# Designing a nanobody against the archaeal protein CMA63_03650: a residue-by-residue walk through the interface

The target is UPF0235 protein CMA63_03650 from Archaea; the chain used here may be just one domain of it. The binder is a nanobody (VHH). Both the structures and the better-or-worse calls below come from computer prediction, and no experiment has checked them, so whether any of these designs really binds is unknown.

Target sequence: MTCRIAPICRLINGQVVWLNVALASCIQSTLDGAVLIDVEVLPGSKRQGIIGFNQWRGKLTVAVRAEARNGMANQAVVHVMATSLSLSTSKMHVVSGAKSRIKKVRIEGVHSDHLIEKITTLVEG

Starting nanobody sequence: QVQLQESGGGLVQAGGSLRLSCAASGNPELINVLGWYRQAPGKEREFVAAINRTGYSGYADSVKGRFTISRDNAKNTVYLQMNSLKPEDTAVYYCASGQGSYWGQGTQVTVSS

The two are predicted to dock like this:
């Protein structure tokens, strides 16, 4: 029988715990109370979303429909991440890698442990 | 390629403690997260604990509060401090990387009643 509180049930097995530990490597708390996330952007994708975690590169994989030109990917990344995490775009900014598919995204108003848990649920699916 | 070498297993009485070590080397991407699995005779391998380079760790429910995983990044060595050991903890303990895709040779832990 499938558990009615699916995210909690999925967090019980060892693969989920390992994924949490791995995802924590791309998420850093700042001294002023924000969180930084290391992401790799896949531009020109048919799907948008937080679609995976590359444990070899230590990057969260974010797919966007926007093409990787003229900086359009930055706005798309923020929109996709904010939508996926149910957070306001006003609290989320690309702070490194503006012209690169490897970016750091700063998020205000969220604790790193909460964010790790949410992203783990999205990546596990 | 990764190489994982466990040590520190042995025989211990219930309620006792042991400390396992795992020396890791190889592709830096494969040793970002290191951890421990264990396998008792006739049972499936099960997750025990994992830790990343920043020190963030996670545990199986069955060992929370009794086991502590730690890491020395300069030596690429991971430790598992096992306290309040129970006969149910008897198993071969494997150091692991790649979400359990790569293991060492294992070290036997036997907890007598």

Residue numbers simply count along each chain as shown, so they won't match Kabat or IMGT numbering.

## The site and the starting contacts

The nanobody sits on a largely nonpolar patch of the target. The target's W18 is at its center, with V17, V21, A22, A24 and I116 also in helices nearby. The target's S25 adds a polar spot, and its W56 lies in a loop at the edge.

In the starting model, binder residues V33, Y37, F47, A50 and Q99 all rest against the target's W18. Binder Y56 covers the target's V21, A24 and I116. Two asparagines supply hydrogen bonds: N32 to the target's S25, and the side chain of N52 to the backbone of the target's V21. At the edge, E29 and L30 of the binder lie against the target's W56.

## CDR1 and CDR2 over the helix

The first candidate carries G35Y + A50W. In the baseline, G35 in CDR1 only grazes the target's W18, while A50 in CDR2 sits snugly against the target's W18 and V21. The pair heavily underperforms the baseline in silico, and the model no longer offers a binding pose worth trusting. The likely problem is size: two large aromatic rings replace two of the smallest side chains where the partners are already close. The test can't say which mutation does more harm. The baseline stays.

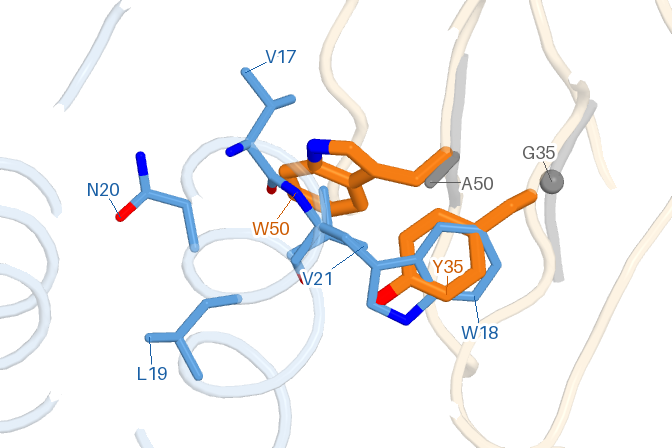
Close-up of A50W and G35Y laid onto the earlier design's pose, with the old side chains gray, the new ones orange, and the target's V17, W18, L19, N20 and V21 blue. Each close-up shows one of several predicted models, with close polar atoms joined by dashes; the text counts only contacts that most of the models share.

Next is a single mutation, S101T in CDR3. S101 has no lasting contact with the target in the baseline. The candidate performs about on par with the baseline in silico, so the baseline is kept. T101 makes no lasting contact either, which fits a small change of side chain at a spot that isn't engaged.

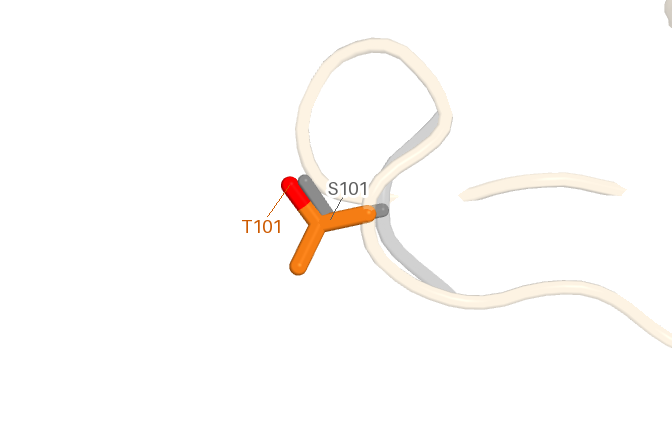
Close-up of S101T, with no target residue near enough to be drawn.

Another candidate combines G35R + Y56L + S57A. G35 grazes the target's W18, Y56 lies across the target's V21, A24 and I116, and S57 lightly meets the target's V21. In silico it falls far short of the baseline, again without a trustworthy pose, and is dropped. One plausible factor is the long, charged arginine facing a nonpolar patch, but the loss of the Y56 ring could matter as much, and the three changes can't be separated.

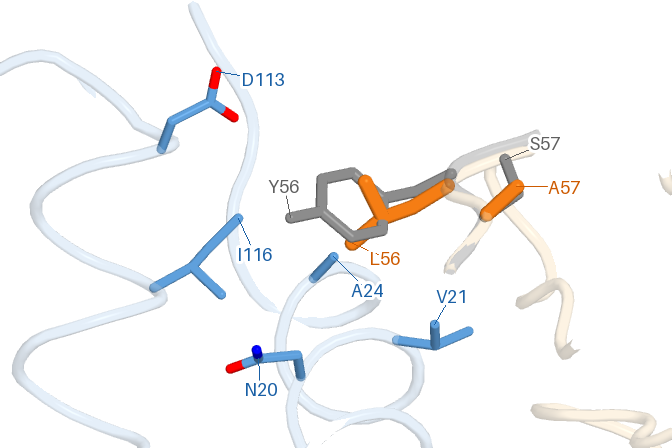
Close-up of Y56L and S57A laid onto the earlier design's pose, with the target's N20, V21, A24, D113 and I116.

## The W56 edge and the CDR3 loop

This candidate has E29Y + T54N + G100V. E29 lies against the target's W56, T54 in CDR2 has no lasting contact, and G100 in CDR3 only brushes the target's W18. Together they outperform the baseline in silico, and this design becomes the new baseline. Y29 now covers the target's W56, R57 and G58, V100 rests against the target's W18, and N54 lightly touches the target's A24 and S25. Elsewhere, L30 reaches the target's Q55, Y56 hydrogen-bonds to the target's N20, and A96 settles against the target's W18, while Q99 leaves W18. Added aromatic and nonpolar surface probably helps, though the credit belongs to the set.

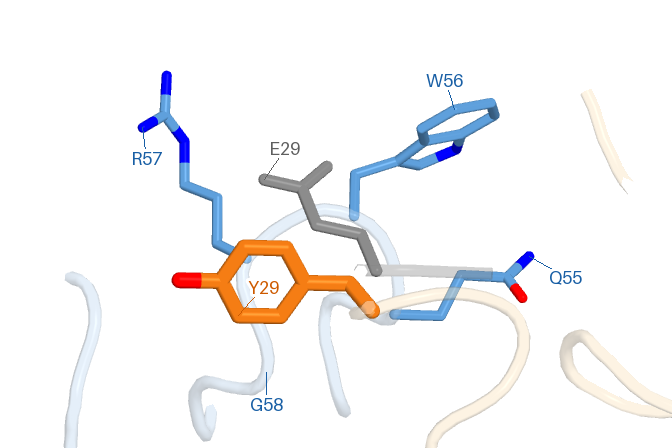
Close-up of E29Y with the target's Q55, W56, R57 and G58.

The next mutation is S97W, alone. S97 in CDR3 makes only slight contact with the target's W18. The candidate underperforms the baseline in silico and isn't carried forward. W97 does find a partner, the target's W56, and Q99 returns to the target's W18. In exchange, Y29 loses the target's W56 and R57, and L30 loses the target's Q55. The bulky tryptophan seems to displace good contacts rather than add to them.

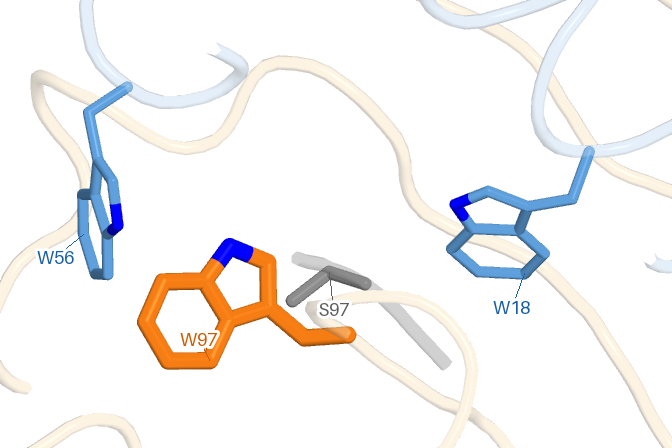
Close-up of S97W with the target's W18 and W56.

V33F + Q99Y comes next. V33 nestles against the target's W18, V21 and A22. Q99 in this baseline hydrogen-bonds through its side chain to the backbone of the target's F53, and through its own backbone to the target's Q55, which it also covers. The double mutant heavily underperforms in silico, with no reliable pose, so the baseline holds. Both replacements are larger, and crowding is a reasonable guess, but the fault can't be pinned on either one.

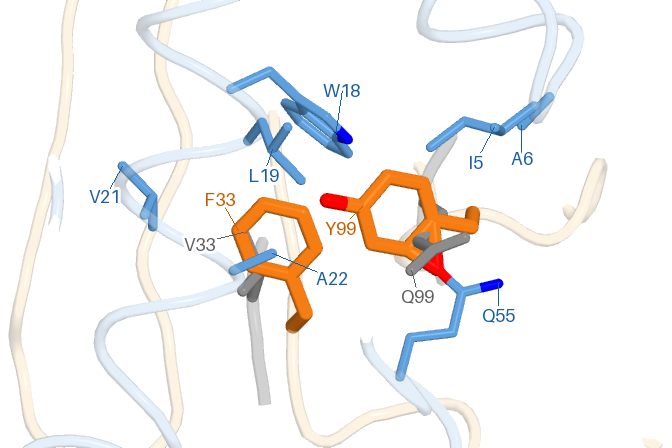
Close-up of Q99Y and V33F with the target's I5, A6, W18, L19, V21, A22 and Q55.

Now take N52A + V100G. The N52 side chain hydrogen-bonds to the backbone of the target's V21 and lies against V21 and S25; V100 covers the target's W18. The result underperforms the baseline in silico and is set aside. A52 and G100 keep only light contact with those same target residues. N54 gains a hydrogen bond to the backbone of the target's A24 and Q99 moves onto the target's W18, but L30 leaves the target's Q55, Y56 loses its hydrogen bond to the target's N20, and the Q99 backbone loses its own to Q55. Alanine can't replace asparagine's side-chain hydrogen bond, which may be part of the cost.

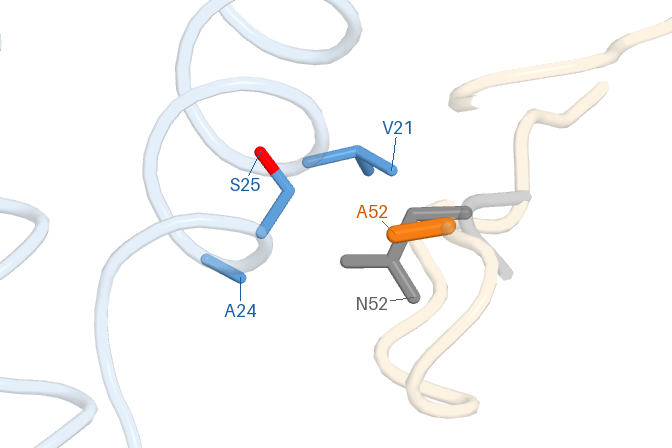
Close-up of N52A with the target's V21, A24 and S25.

Y29E + Q99G + V100G changes three contact residues at once: Y29 on the target's W56, R57 and G58, Q99 bonded to the target's F53 and Q55, and V100 on the target's W18. The candidate underperforms in silico, leaving the baseline in place. The whole pose shifts. E29 and G100 have no lasting contact, and G99 merely skims the target's I8, L11 and W18. N32 picks up a hydrogen bond to the backbone of the target's A22, but L30 and Y56 lose their contacts with the target's Q55 and N20. Removing this much side-chain surface is the probable reason, with no way to divide the blame.

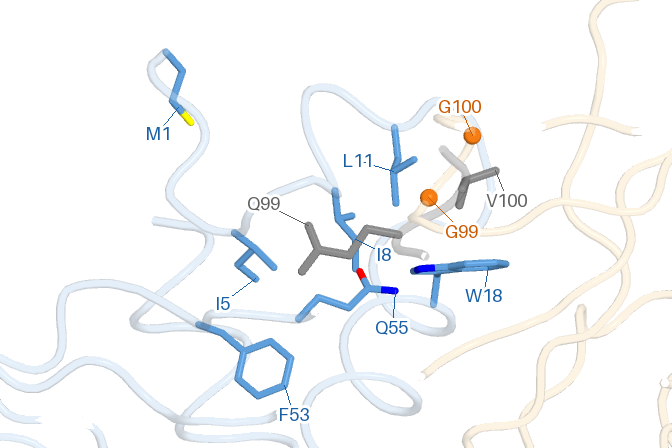
Close-up of Q99G and V100G with the target's M1, I5, I8, L11, W18, F53 and Q55.

## CDR1 opposite S25, and its neighbors

N32I is a single mutation in CDR1, at the asparagine that hydrogen-bonds to the target's S25. The candidate outperforms the baseline in silico and replaces it. I32 gives up that hydrogen bond and only lightly touches the target's S25 and G58, while E46 of the binder forms a salt bridge with the target's R10. These contacts don't clearly explain the gain; what they do show is that the bond to S25 isn't essential in the model.

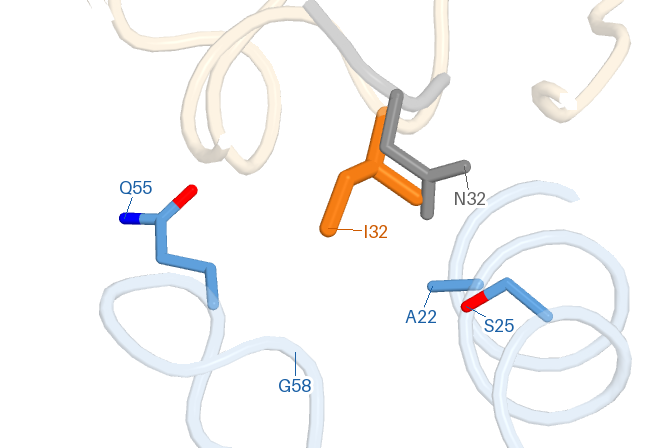
Close-up of N32I with the target's A22, S25, Q55 and G58.

Y29E + N52T + Q99F follows. Y29 covers the target's W56 edge, N52 bonds to the backbone of the target's V21, and Q99 bonds to the target's F53 and Q55. This candidate lands far below the baseline in silico, has no dependable pose, and is discarded. Without a pose there are no new contacts to read, so the cause stays open among the three.

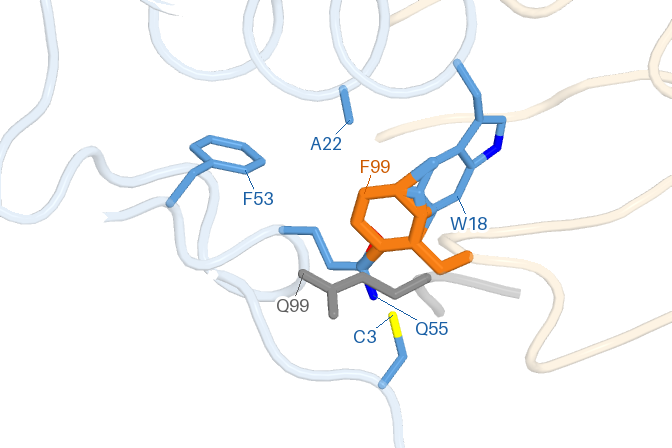
Close-up of Q99F with the target's C3, W18, A22, F53 and Q55.

The next pair is Y29D + N54D. Y29 sits over the target's W56, R57 and G58, and N54 grazes the target's A24, S25 and Q28. The pair underperforms the baseline in silico and goes no further. D29 just skims the target's Q55 and W56, and D54 still brushes A24 and S25. The E46 salt bridge to the target's R10 and the Y56 hydrogen bond to the target's N20 both disappear. Aspartate is small and charged, so it probably covers W56 poorly compared with tyrosine.

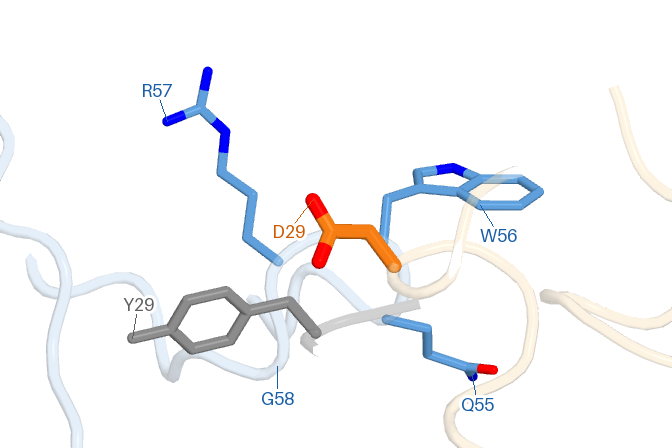
Close-up of Y29D with the target's Q55, W56, R57 and G58.

G35A + V100F tests two positions near the target's W18: G35 skims it and V100 lies against it. In silico the candidate performs about level with the baseline, which is retained. A35 touches W18 as lightly as glycine did. F100 leaves W18 for slight contact with the target's L11, and Y37, F47 and A50 also lose their hold on W18, while Q99 gains one. It's surprising that so much lost contact costs so little, and the contacts don't explain it.

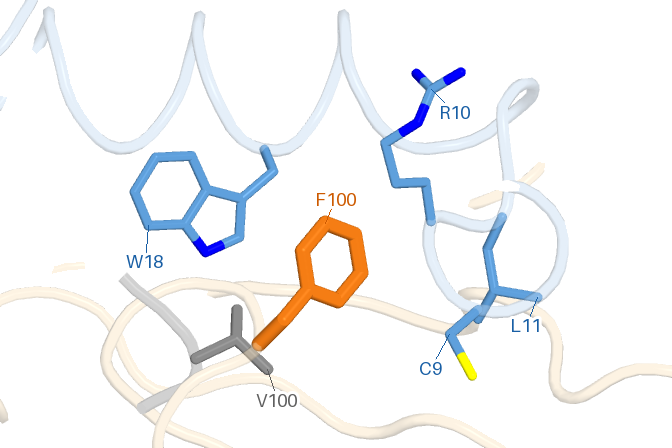
Close-up of V100F with the target's C9, R10, L11 and W18.

A96G is a lone mutation in CDR3, where A96 rests against the target's W18. It underperforms the baseline in silico and is rejected. G96 has no lasting contact, and the pose shifts: V100 moves onto the target's W56, Y29 loses the target's W56 and R57, and Y37 loses the target's W18. Glycine has no side chain to offer the tryptophan, so even one methyl group appears to matter here.

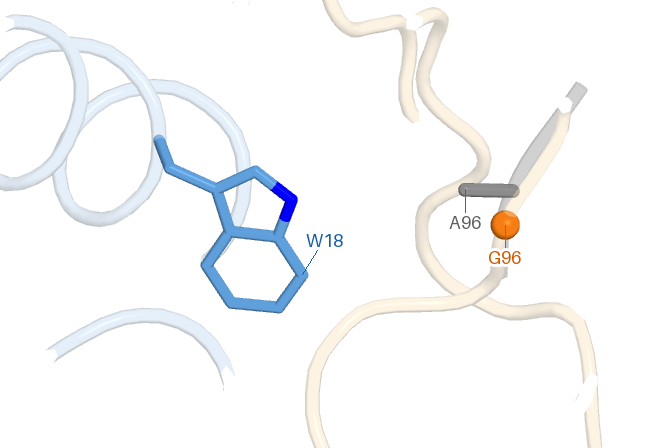
Close-up of A96G with the target's W18.

## CDR3 between W18 and Q55

Q99L + S101T brings back the threonine seen earlier, now alongside a change at Q99, which bonds to the target's F53 and Q55. S101 still has no lasting contact. The pair outperforms the baseline in silico and becomes the new baseline. L99 covers the target's F53 and Q55 and keeps its backbone hydrogen bond to Q55, T101 now hydrogen-bonds to Q55, and the G98 backbone bonds to the target's W18. The E46 salt bridge to the target's R10 is lost. A nonpolar leucine plausibly suits F53 better than glutamine does, but S101T wasn't tested alone in this background, so the gain is shared.

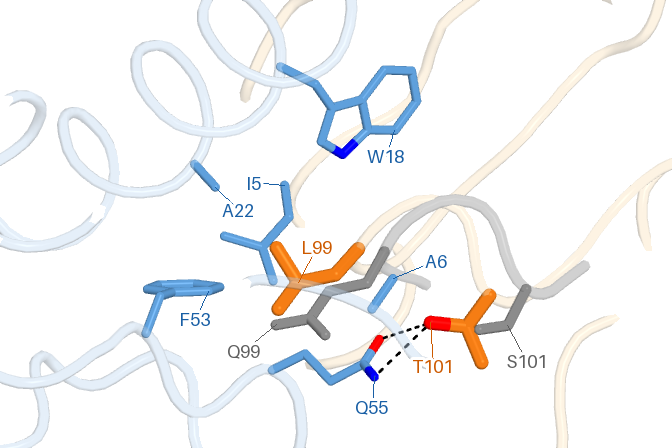
Close-up of Q99L and S101T with the target's I5, A6, W18, A22, F53 and Q55.

R53N + Y102F touches two quiet positions. R53 in CDR2 has no lasting contact, and Y102 in CDR3 only grazes the target's W56. The candidate outperforms the baseline in silico, so it takes over as the baseline. N53 lightly meets the target's S25, and F102 skims the target's Q55 and W56. Such small changes in contact don't account for the improvement.

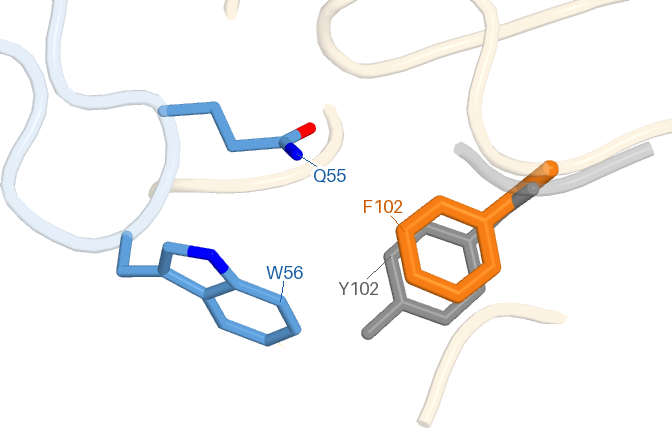
Close-up of Y102F with the target's Q55 and W56.

G58R + A96S + S97F changes one CDR2 residue and two in CDR3. G58 of the binder lightly touches the target's V17 and V21, A96 sits against the target's W18, and S97 grazes W18. The trio heavily underperforms in silico, and the baseline remains. R58 lies against V17 and V21, F97 goes to the target's W56, I32 reaches the target's G58, and L99 reaches W18. However, S96 now only skims W18, Y29 loses W56 and R57, and L30 loses the target's Q55. The large F97 may be pushing Y29 off W56, much as W97 seemed to, though three changes are mixed here.

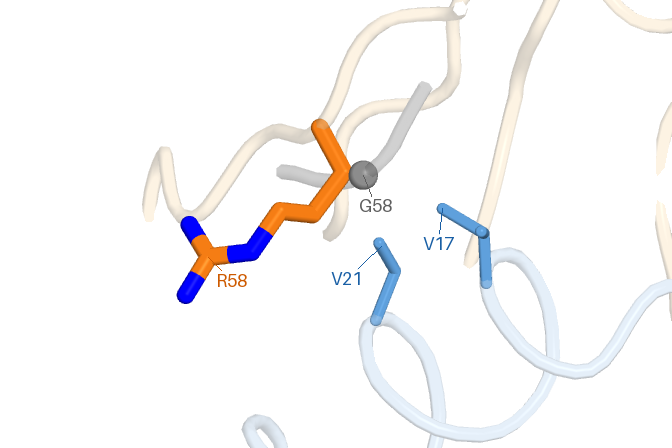
Close-up of G58R with the target's V17 and V21.

With S57N + G98L, the starting points are S57, which lightly touches the target's V21, and G98, whose backbone hydrogen-bonds to the target's W18. In silico this candidate trails the baseline by a wide margin and is abandoned. N57 touches V21 much as serine did. L98 covers the target's Q55 and W56, and L99 moves onto W18, but the G98 backbone bond is gone, as are the L30 contact with Q55, the Y56 bond to the target's N20 and the A96 contact with W18. A bulky side chain in place of glycine probably disturbs the loop.

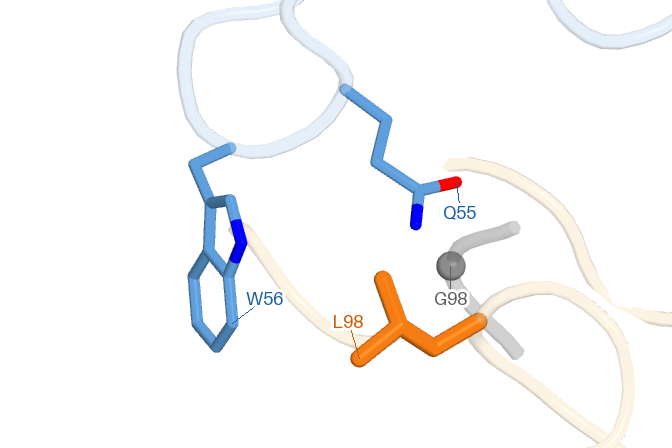
Close-up of G98L with the target's Q55 and W56.

A96N returns to the alanine resting on the target's W18, this time alone. It heavily underperforms the baseline in silico, and the baseline stands. N96 only grazes W18. L99 turns to the target's L11 and W18, while L30 loses the target's Q55, and Y37 and A50 both lose W18. A larger, polar side chain seems a poor match for this nonpolar contact.

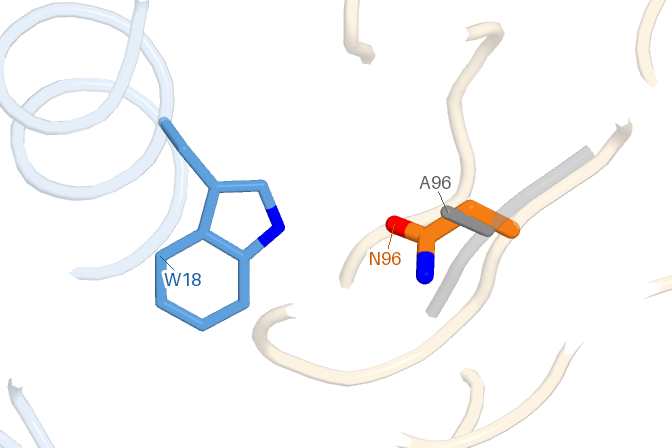
Close-up of A96N with the target's W18.

G98N isolates the glycine whose backbone bonds to the target's W18. It too falls far below the baseline in silico and isn't adopted. The N98 side chain hydrogen-bonds to the backbone of the target's Q55, and N54 bonds to the backbone of the target's S25. Against that, the backbone bond to W18 is lost, along with the L30 contact with Q55, the Y56 bond to the target's N20 and the A96 contact with W18. New polar bonds apparently don't repay the disturbance from adding a side chain.

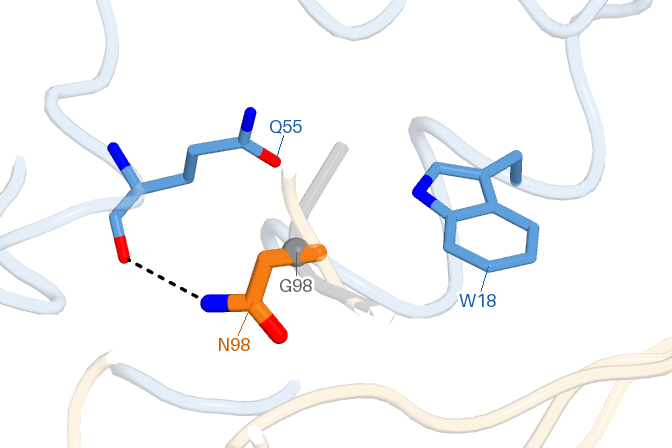
Close-up of G98N with the target's W18 and Q55.

The best design overall is therefore the one carrying E29Y, N32I, R53N, T54N, G100V, Q99L, S101T and Y102F. It is predicted to be far better than the starting nanobody.

Best design sequence: QVQLQESGGGLVQAGGSLRLSCAASGNPYLIIVLGWYRQAPGKEREFVAAINNNGYSGYADSVKGRFTISRDNAKNTVYLQMNSLKPEDTAVYYCASGLVTFWGQGTQVTVSS

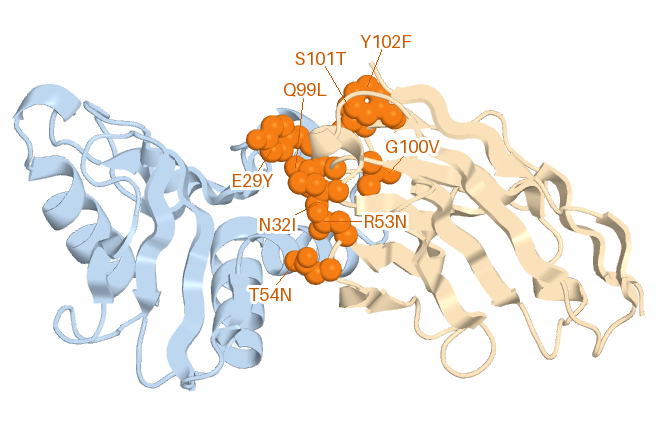
The whole final complex, with the target pale blue, the binder pale orange, and the side chains that differ from the start shown as orange spheres.

## What this target wants from a binder

The predictions favor a compact, nonpolar surface around the target's W18, built from V33, Y37, F47, A50, A96 and V100. Position 96 has the clearest evidence: alanine beats glycine and asparagine in single swaps. Keeping 50 small is sensible, but A50W was only tried beside G35Y. Valine at 100 belongs to a winning set, though phenylalanine, paired with G35A, comes out about even.

At the W56 edge, the predictions favor a tyrosine at 29; acidic replacements lose every time, always in company. Position 97 should stay small, since tryptophan alone does worse. Glycine suits 98, where asparagine alone costs a great deal.

Facing the target's F53 and Q55, leucine at 99 with threonine at 101 is the favored pair. In CDR2, N52 and Y56 look worth keeping for their bonds to V21 and N20, although their replacements were only tested in combinations. At 32, isoleucine is preferred over asparagine, for reasons the contacts leave unclear, as they do for R53N + Y102F.

The broad lesson is to avoid bulk or charge where the fit is close, and to judge a new contact by what it displaces.